Substitutions in a nanobody designed against an AsnC family regulator

The target was an AsnC family transcriptional regulator from Halobacteria, possibly a single domain of it.

Target sequence: MVEAYVMITAAAGTARTVAETISELDEVSRARIIAGEFDIIAEVEAASNQELLSVVTEDIQSIENVGHTRTCIVLE

Starting nanobody, numbered sequentially along the chain: EVQLVESGGGLVQAGGSLRLSCAASGFALRLANTYWYRQAPGKEREWVAAIYAKGDIYYADSVKGRFTISRDNSKNTVYLQMNSLKPEDTAVYYCNVKARVGVFERESYWGQGTQVTVSS

Here is the predicted structure of the unmutated complex.
Amino acid sequence: MVEAYVMITAAAGTARTVAETISELDEVSRARIIAGEFDIIAEVEAASNQELLSVVTEDIQSIENVGHTRTCIVLE
Amino acid sequence: EVQLVESGGGLVQAGGSLRLSCAASGFALRLANTYWYRQAPGKEREWVAAIYAKGDIYYADSVKGRFTISRDNSKNTVYLQMNSLKPEDTAVYYCNVKARVGVFERESYWGQGTQVTVSS
Repeated sequence: MVEAYVMITAAAGTARTVAETISELDEVSRARIIAGEFDIIAEVEAASNQELLSVVTEDIQSIENVGHTRTCIVLE
Repeated sequence: EVQLVESGGGLVQAGGSLRLSCAASGFALRLANTYWYRQAPGKEREWVAAIYAKGDIYYADSVKGRFTISRDNSKNTVYLQMNSLKPEDTAVYYCNVKARVGVFERESYWGQGTQVTVSS
């Protein structure tokens, strides 16, 4: 299993709705609304780096009101 | 109360087969991600297989083609069919379930494990 933190920007006023949608993804174990450059941080588990990329690009980035994402892979 | 009970472990000759079961109570496995892990003596616990709530299935490379994970929602049970067993498969096998506990999070629940021993 691969673990990652994905930081996500959301359109103004939409962070809770976006976080709820992200939290429904099977690969997401937690999503939290945060303050700063990003609006949401998600904890993601995937079977492989290939699945992780698919979750970010096909599932997260496709959500309405999602702007940019940044993925940090957990090394230990 | 959430409980997971593994069963089906035992002693088997190399090349043989075993079927492990993880029976759950206190929540529905169709709404949770279920994982099999194993731990051999003196080694770190390693991931073996996963079945997600939506039904997607994944395997570790070391077991791909030999092990099959499945879920029976009517029995609230996840199975691991282990074929072509090797001595290297000897371990305690653990069921792990990640179930939703809030809008934004899932929590991890573990069974007590079932011993699988593969003799040469």

All structures and effects described here came from a structure prediction model, not from measurement, and may not reflect real binding.

According to the structural model, the first mutant, A to L at position 53, decreased binding to the target. The small alanine in the binder's CDR2 had only grazed the target's D26, and with leucine the model could not place the binder reliably. A branched, greasy side chain may have been a poor fit beside that acidic residue. The starting design remained the running best.

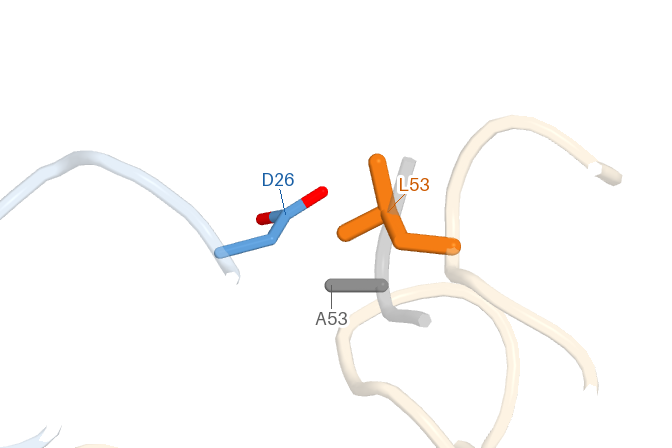
A to L at position 53 beside the target's D26, with the old side chain in gray, the new one in orange and target residues in blue. Throughout, dashed lines are the polar contacts of just the one model drawn; a bond that most other predictions lack is treated as absent in the text.

Once Y to M at position 35 and R to Y at position 100 were introduced together, the nanobody became a weaker binder in the prediction. Its Y35, in CDR1, had rested against the target's M1, while R100, in CDR3, had hydrogen bonded to the backbone of the target's S23. The mutant had no dependable binding arrangement, and neither substitution could be singled out as the cause. Both were dropped.

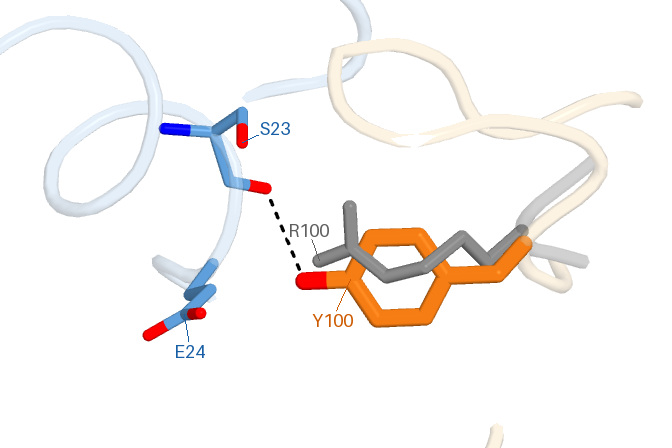
R to Y at position 100, with the target's S23 and E24.

With N to H at position 33, the binder was expected to bind the target far less readily. The asparagine in CDR1 had made a hydrogen bond to the backbone of the target's D26, and with histidine the placement of the binder became uncertain. Histidine can also form hydrogen bonds, but its ring is bulkier and may not have fitted the same space. Asparagine stayed.

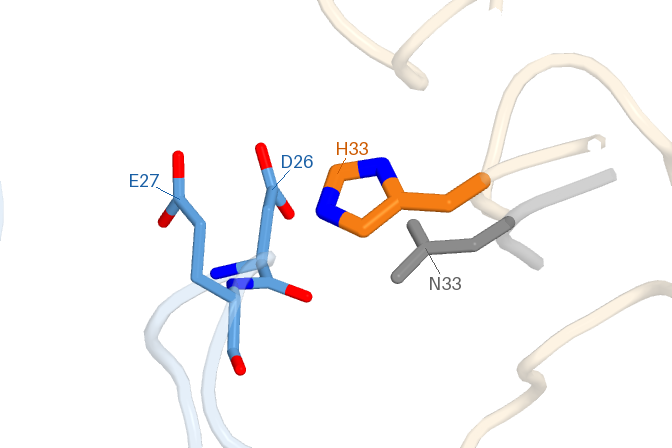
N to H at position 33, with the target's D26 and E27.

Predicted affinity following Y to K at position 52, with the running best as reference, decreased. The CDR2 tyrosine had lain against the target's D26 and E27. Lysine might seem a natural partner for those acids, yet the model found no convincing way to seat the mutant. The broad surface of a ring probably mattered more here than a complementary charge, and the substitution was discarded.

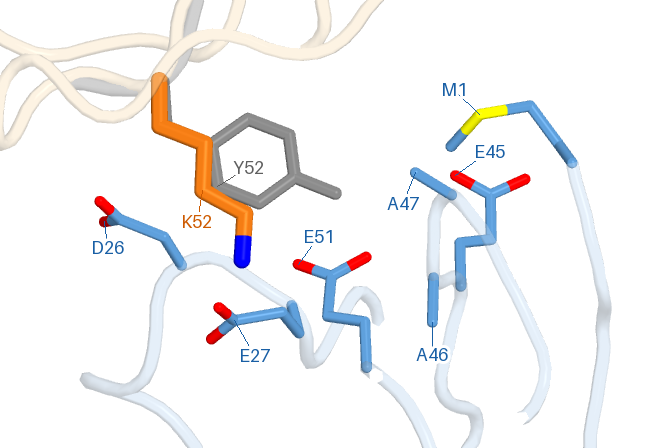
Y to K at position 52, laid onto the earlier design's pose, with target residues including M1, D26, E27 and E51.

Y to L at position 35, together with R to K at position 106, left the binder's modelled hold on the target much tighter than that of the running best. Leucine kept the contact with the target's M1, a suitable pairing of nonpolar side chains. In CDR3, arginine had hydrogen bonded to the backbone of the target's L25, D26 and V28, and its own backbone had paired with that of S29. Lysine preserved all of this and settled against S29, while giving up the salt bridge and close packing with D26. Its compact charged tip may have suited the loop's backbone oxygens better, though this mutant could not separate the effects of the two substitutions. It became the running best.

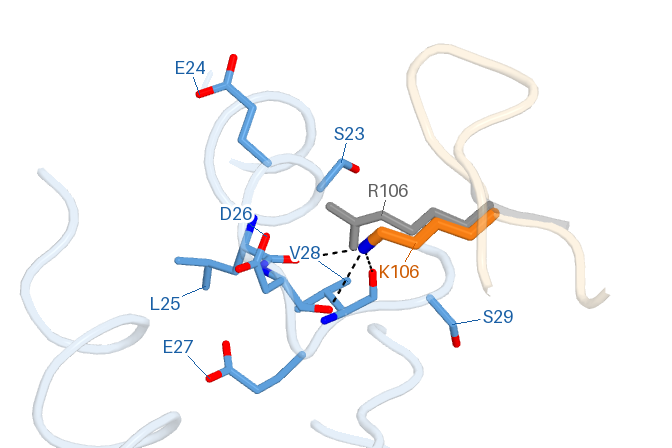
R to K at position 106, with the target's residues from S23 to S29.

According to the model, Y to R at position 58 greatly decreased binding. The CDR2 tyrosine had leaned on the target's A47 and E51 and hydrogen bonded to E51. Arginine touched the same residues and formed a salt bridge with E51, but the binder's Y52 lost contact with the target's E27, and its K54 lost a backbone hydrogen bond to D26. The new charge pair apparently came at the cost of the fit of the wider loop, so tyrosine was retained.

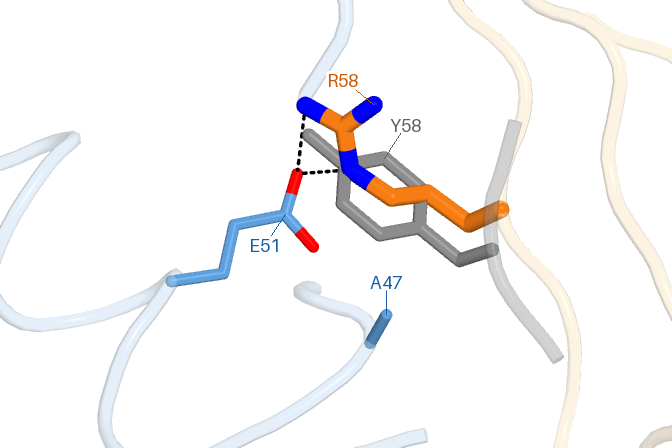
Y to R at position 58, with the target's A47 and E51.

Once K to Y at position 98 was introduced, the design was predicted to be a much weaker binder. The CDR3 lysine had lain against the target's E45 and formed a salt bridge with it. With tyrosine, the model no longer settled on a trustworthy complex. A stiff, bulky ring probably could not meet E45 as a flexible polar chain could, and the mutant was set aside.

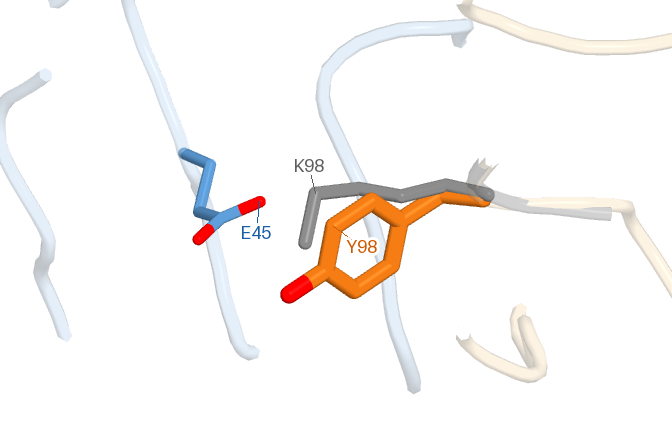
K to Y at position 98, laid onto the earlier design's pose, with the target's E45.

Carrying Y to W at position 52, the binder was expected to bind the target more readily. Tryptophan kept the tyrosine's contacts with the target's D26 and E27, reached further to M1 and E51, and added a hydrogen bond to E51. The larger ring system seemed to span this patch more fully, with a ring NH well suited to a glutamate partner. This mutant became the running best.

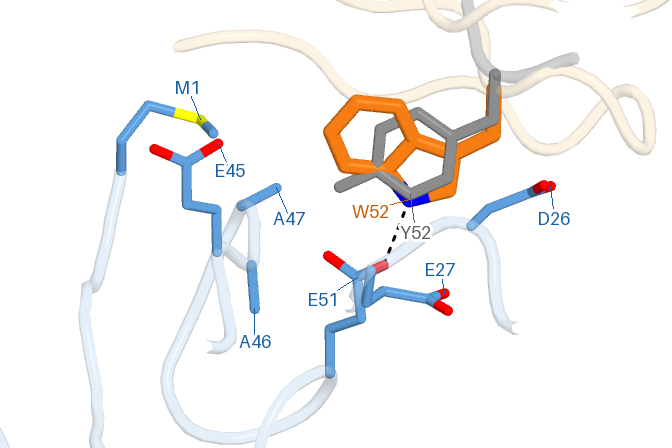
Y to W at position 52, with target residues including M1, D26, E27 and E51.

Computed affinity following G to D at position 102 increased relative to the running best. Neither glycine nor aspartate at this CDR3 position touched the target consistently, so the contacts did not explain the gain. Replacing a flexible glycine might have steadied the loop, but that was only a guess. The aspartate was carried forward in the new running best.

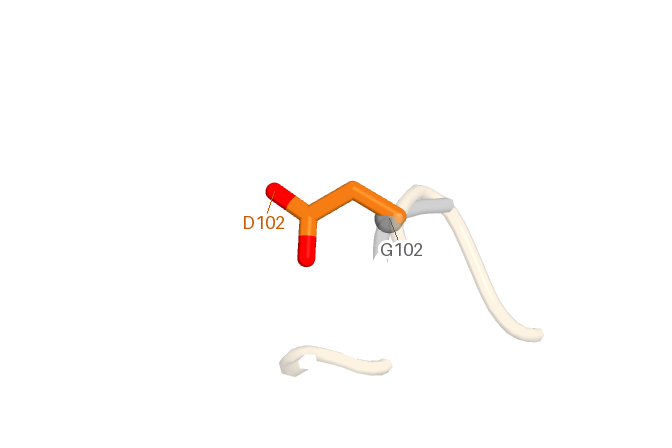
G to D at position 102, with no target residue close enough to be drawn.

K to N at position 106 left the predicted hold on the target far looser. The lysine had tied CDR3 to the backbone of the target's L25, D26, V28 and S29, and the asparagine mutant could not be positioned with any certainty. Being short and uncharged, asparagine was probably unable to reach and bridge the backbone oxygens of that loop. Lysine stayed.

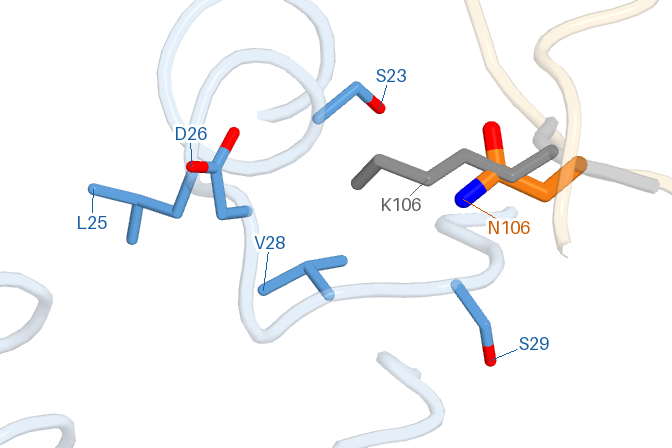
K to N at position 106, with the target's S23, L25, D26, V28 and S29.

According to the prediction, F to W at position 104 decreased binding. Both rings sat against R16, A19 and E20 on a target helix, and both residues kept CDR3 paired, backbone to backbone, with the target's A31. Elsewhere, the binder's V103 gained a backbone hydrogen bond to the target's S23, while its A53 lost one that the running best made to D26. The extra bulk found no new partners and may have nudged the binder out of position, so phenylalanine was kept.

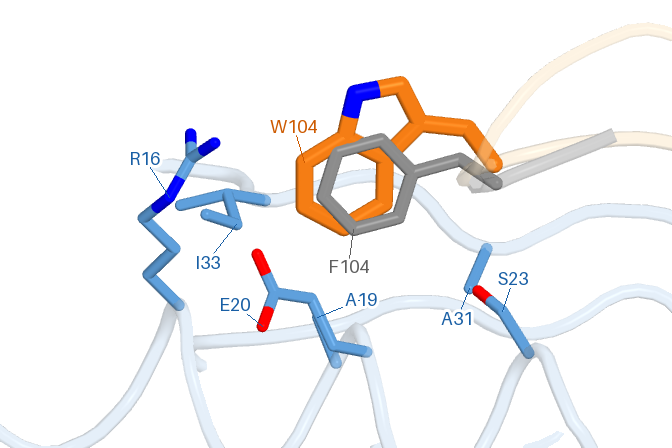
F to W at position 104, with target residues including R16, A19, E20 and A31.

Once K to Q at position 98 was introduced, the nanobody was neither a tighter nor a weaker binder in the model. Glutamine replaced the salt bridge and packing against the target's E45 with a hydrogen bond to the same residue. This suggested that a flexible polar side chain was enough here, even without a positive charge. With no clear gain, the running best kept its lysine.

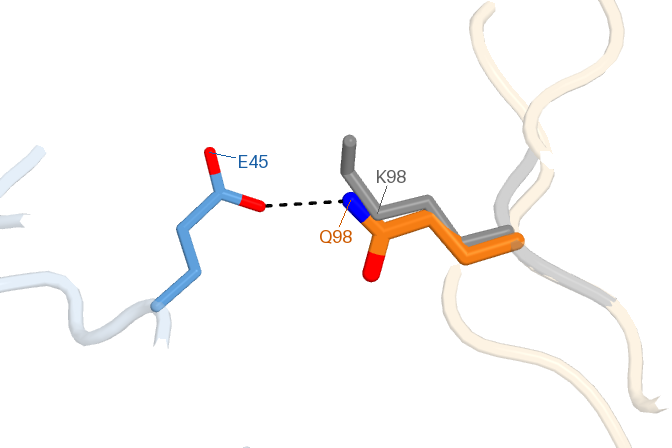
K to Q at position 98, with the target's E45.

With W to L at position 52 and F to Q at position 104, the binder was predicted to bind much less readily. The tryptophan had covered the target's M1, D26, E27 and E51, and the phenylalanine had covered R16, A19 and E20. No reliable complex emerged without them. Losing aromatic surface in both CDR2 and CDR3 was a plausible cause, but the share of each substitution was unknown. Neither was kept.

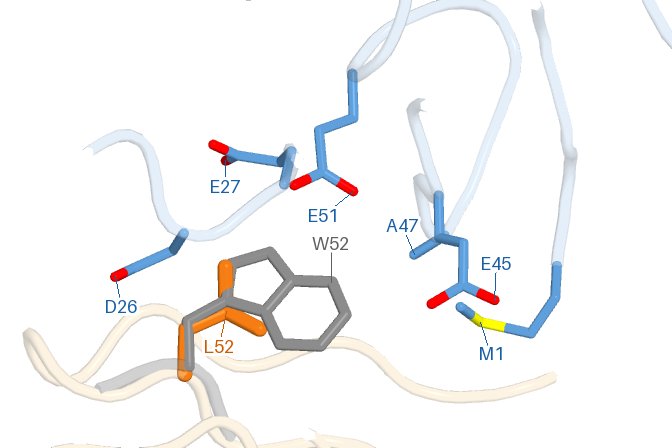
W to L at position 52, laid onto the earlier design's pose, with target residues including M1, D26, E27 and E51.

Modelled affinity following K to R at position 106, a return to the starting residue, decreased against the running best. Arginine regained its salt bridge with the target's D26, lay against S29 and kept the backbone bonds to V28 and S29. However, it lost those to the backbone of L25 and D26, and the binder's W52 no longer rested on the target's E51. Engaging the loop's backbone appeared to be worth more than pairing with its acidic side chain. Lysine was retained, and this comparison suggested that it had contributed to the earlier gain made alongside the binder's L35.

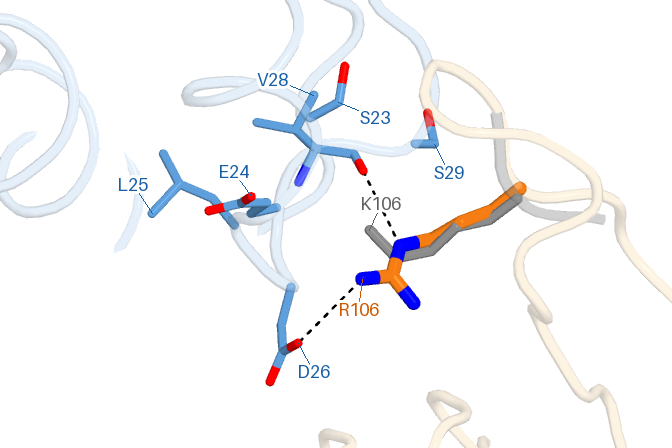
K to R at position 106, with target residues including L25, D26, V28 and S29.

F to D at position 104, combined with K to L at position 106, left the computed hold on the target much looser, and the binder's placement became doubtful. Aspartate put a negative charge where a ring had lain near the target's A19 and E20. Leucine had no side-chain donor for the backbone of the target's L25, D26 and V28. Either could have been damaging, and both were dropped.

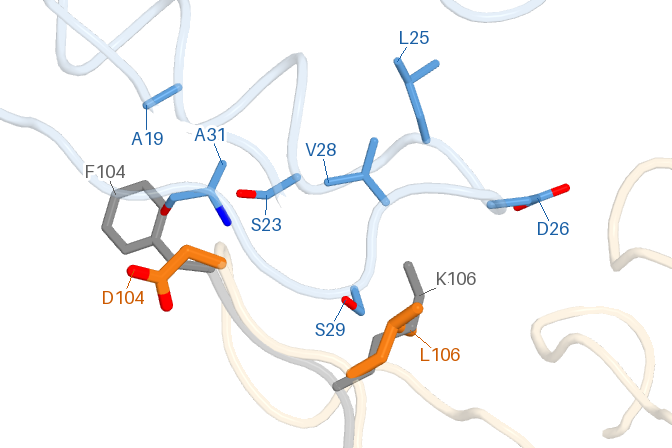
F to D at position 104 and K to L at position 106, with target residues including A19, L25, D26, V28 and A31.

According to the structural model, N to S at position 33 left binding essentially unaffected. Serine gave up the hydrogen bond to the backbone of the target's D26 and only brushed that residue. The binder's K98 also lost its packing against the target's E45, while its D56 was no longer close to the like-charged E27. These changes may have offset each other, or the hydrogen bond may have mattered little. The running best was unchanged.

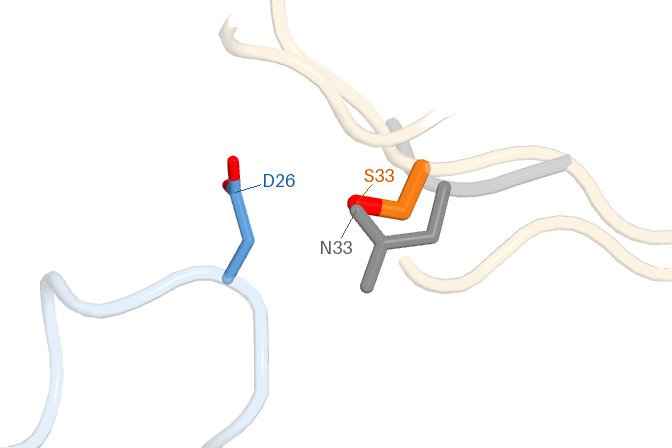
N to S at position 33, with the target's D26.

Once K to R at position 98 was introduced, the design was expected to bind about as tightly as before. Arginine preserved the salt bridge with the target's E45, though not the lysine's close packing. Like glutamine, it seemed to meet this site's need for a flexible polar partner without offering anything more, and lysine remained.

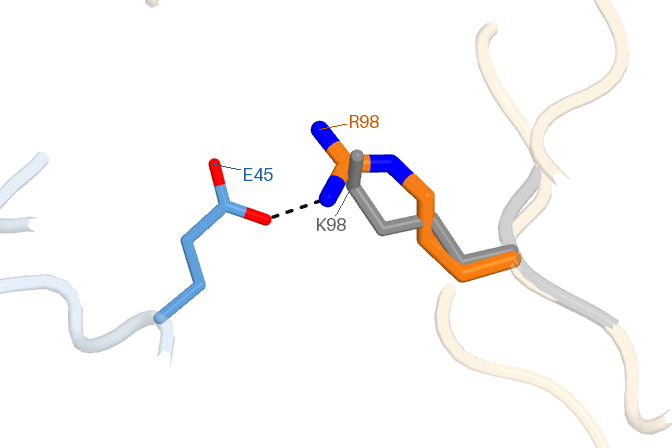
K to R at position 98, with the target's E45.

With N to Y at position 33, the binder bound the target far less readily in the prediction. Tyrosine pressed against the target's D26 in place of hydrogen bonding to its backbone. The binder's K98 lost its packing against the target's E45, and its D56 was no longer near E27. Serine had lost the same contacts at no clear cost, so the likelier problem was the bulk of the ring, as with histidine. The substitution was discarded.

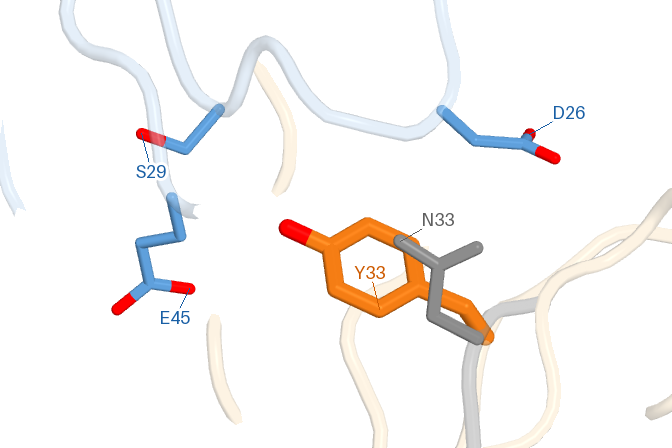
N to Y at position 33, with the target's D26, S29 and E45.

Predicted affinity following A to H at position 53, compared with the running best, decreased. Alanine had bonded to the target's D26 through its backbone, while histidine both hydrogen bonded to D26 and lay against it. That closer contact came with losses elsewhere: the binder's W52 and K98 no longer nestled against the target's E51 and E45, respectively, and its K106 lost the bond to the D26 backbone. As with leucine, a larger residue here seemed to disturb the overall fit, and alanine stayed.

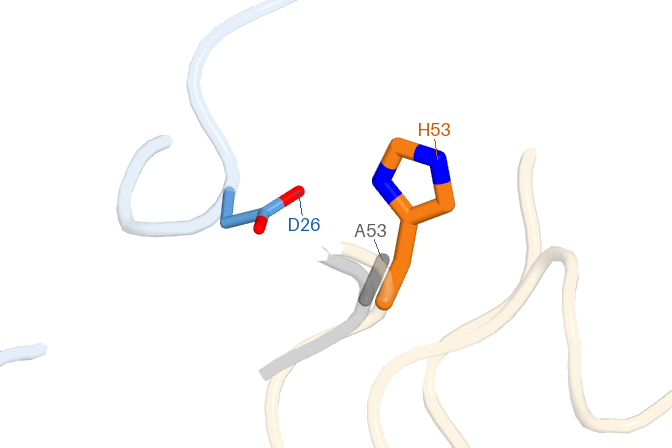
A to H at position 53, with the target's D26.

The best design overall carried Y to L at position 35, Y to W at position 52, G to D at position 102 and R to K at position 106. It was predicted to bind far better than the starting nanobody, with a confidently modelled interface.

Final sequence: EVQLVESGGGLVQAGGSLRLSCAASGFALRLANTLWYRQAPGKEREWVAAIWAKGDIYYADSVKGRFTISRDNSKNTVYLQMNSLKPEDTAVYYCNVKARVDVFEKESYWGQGTQVTVSS

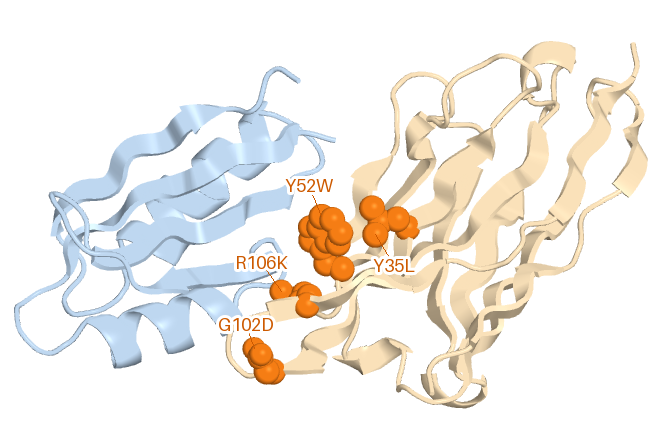
The whole final complex, with the target in pale blue, the binder in pale orange and the side chains that differ from the start as orange spheres.

The predictions favored a binder that gripped the target's loop from L25 to V28 through its backbone. Lysine at binder position 106 did this best of the residues tried, ahead of arginine and asparagine. Around it, aromatic side chains carried much of the interface: tryptophan at 52 across the target's M1, D26, E27 and E51, tyrosine at 58 against A47 and E51, and phenylalanine at 104 on the helix bearing R16, A19 and E20.

The model also favored small residues beside the target's D26, with asparagine or serine at binder position 33 and alanine at 53. Opposite the target's E45, position 98 accepted a flexible polar side chain, whether lysine, glutamine or arginine. Leucine at 35 sat against the target's M1 but was never tested alone, and aspartate at 102 helped for reasons the contacts did not reveal.

The changes to avoid, on these predictions, were added bulk at binder positions 33, 53 and 104, a tyrosine ring at 98, and trading the aromatics at 52 or 58 for positive charges. Although this face of the target was rich in acids, close fit and backbone hydrogen bonds appeared to count for more than extra salt bridges.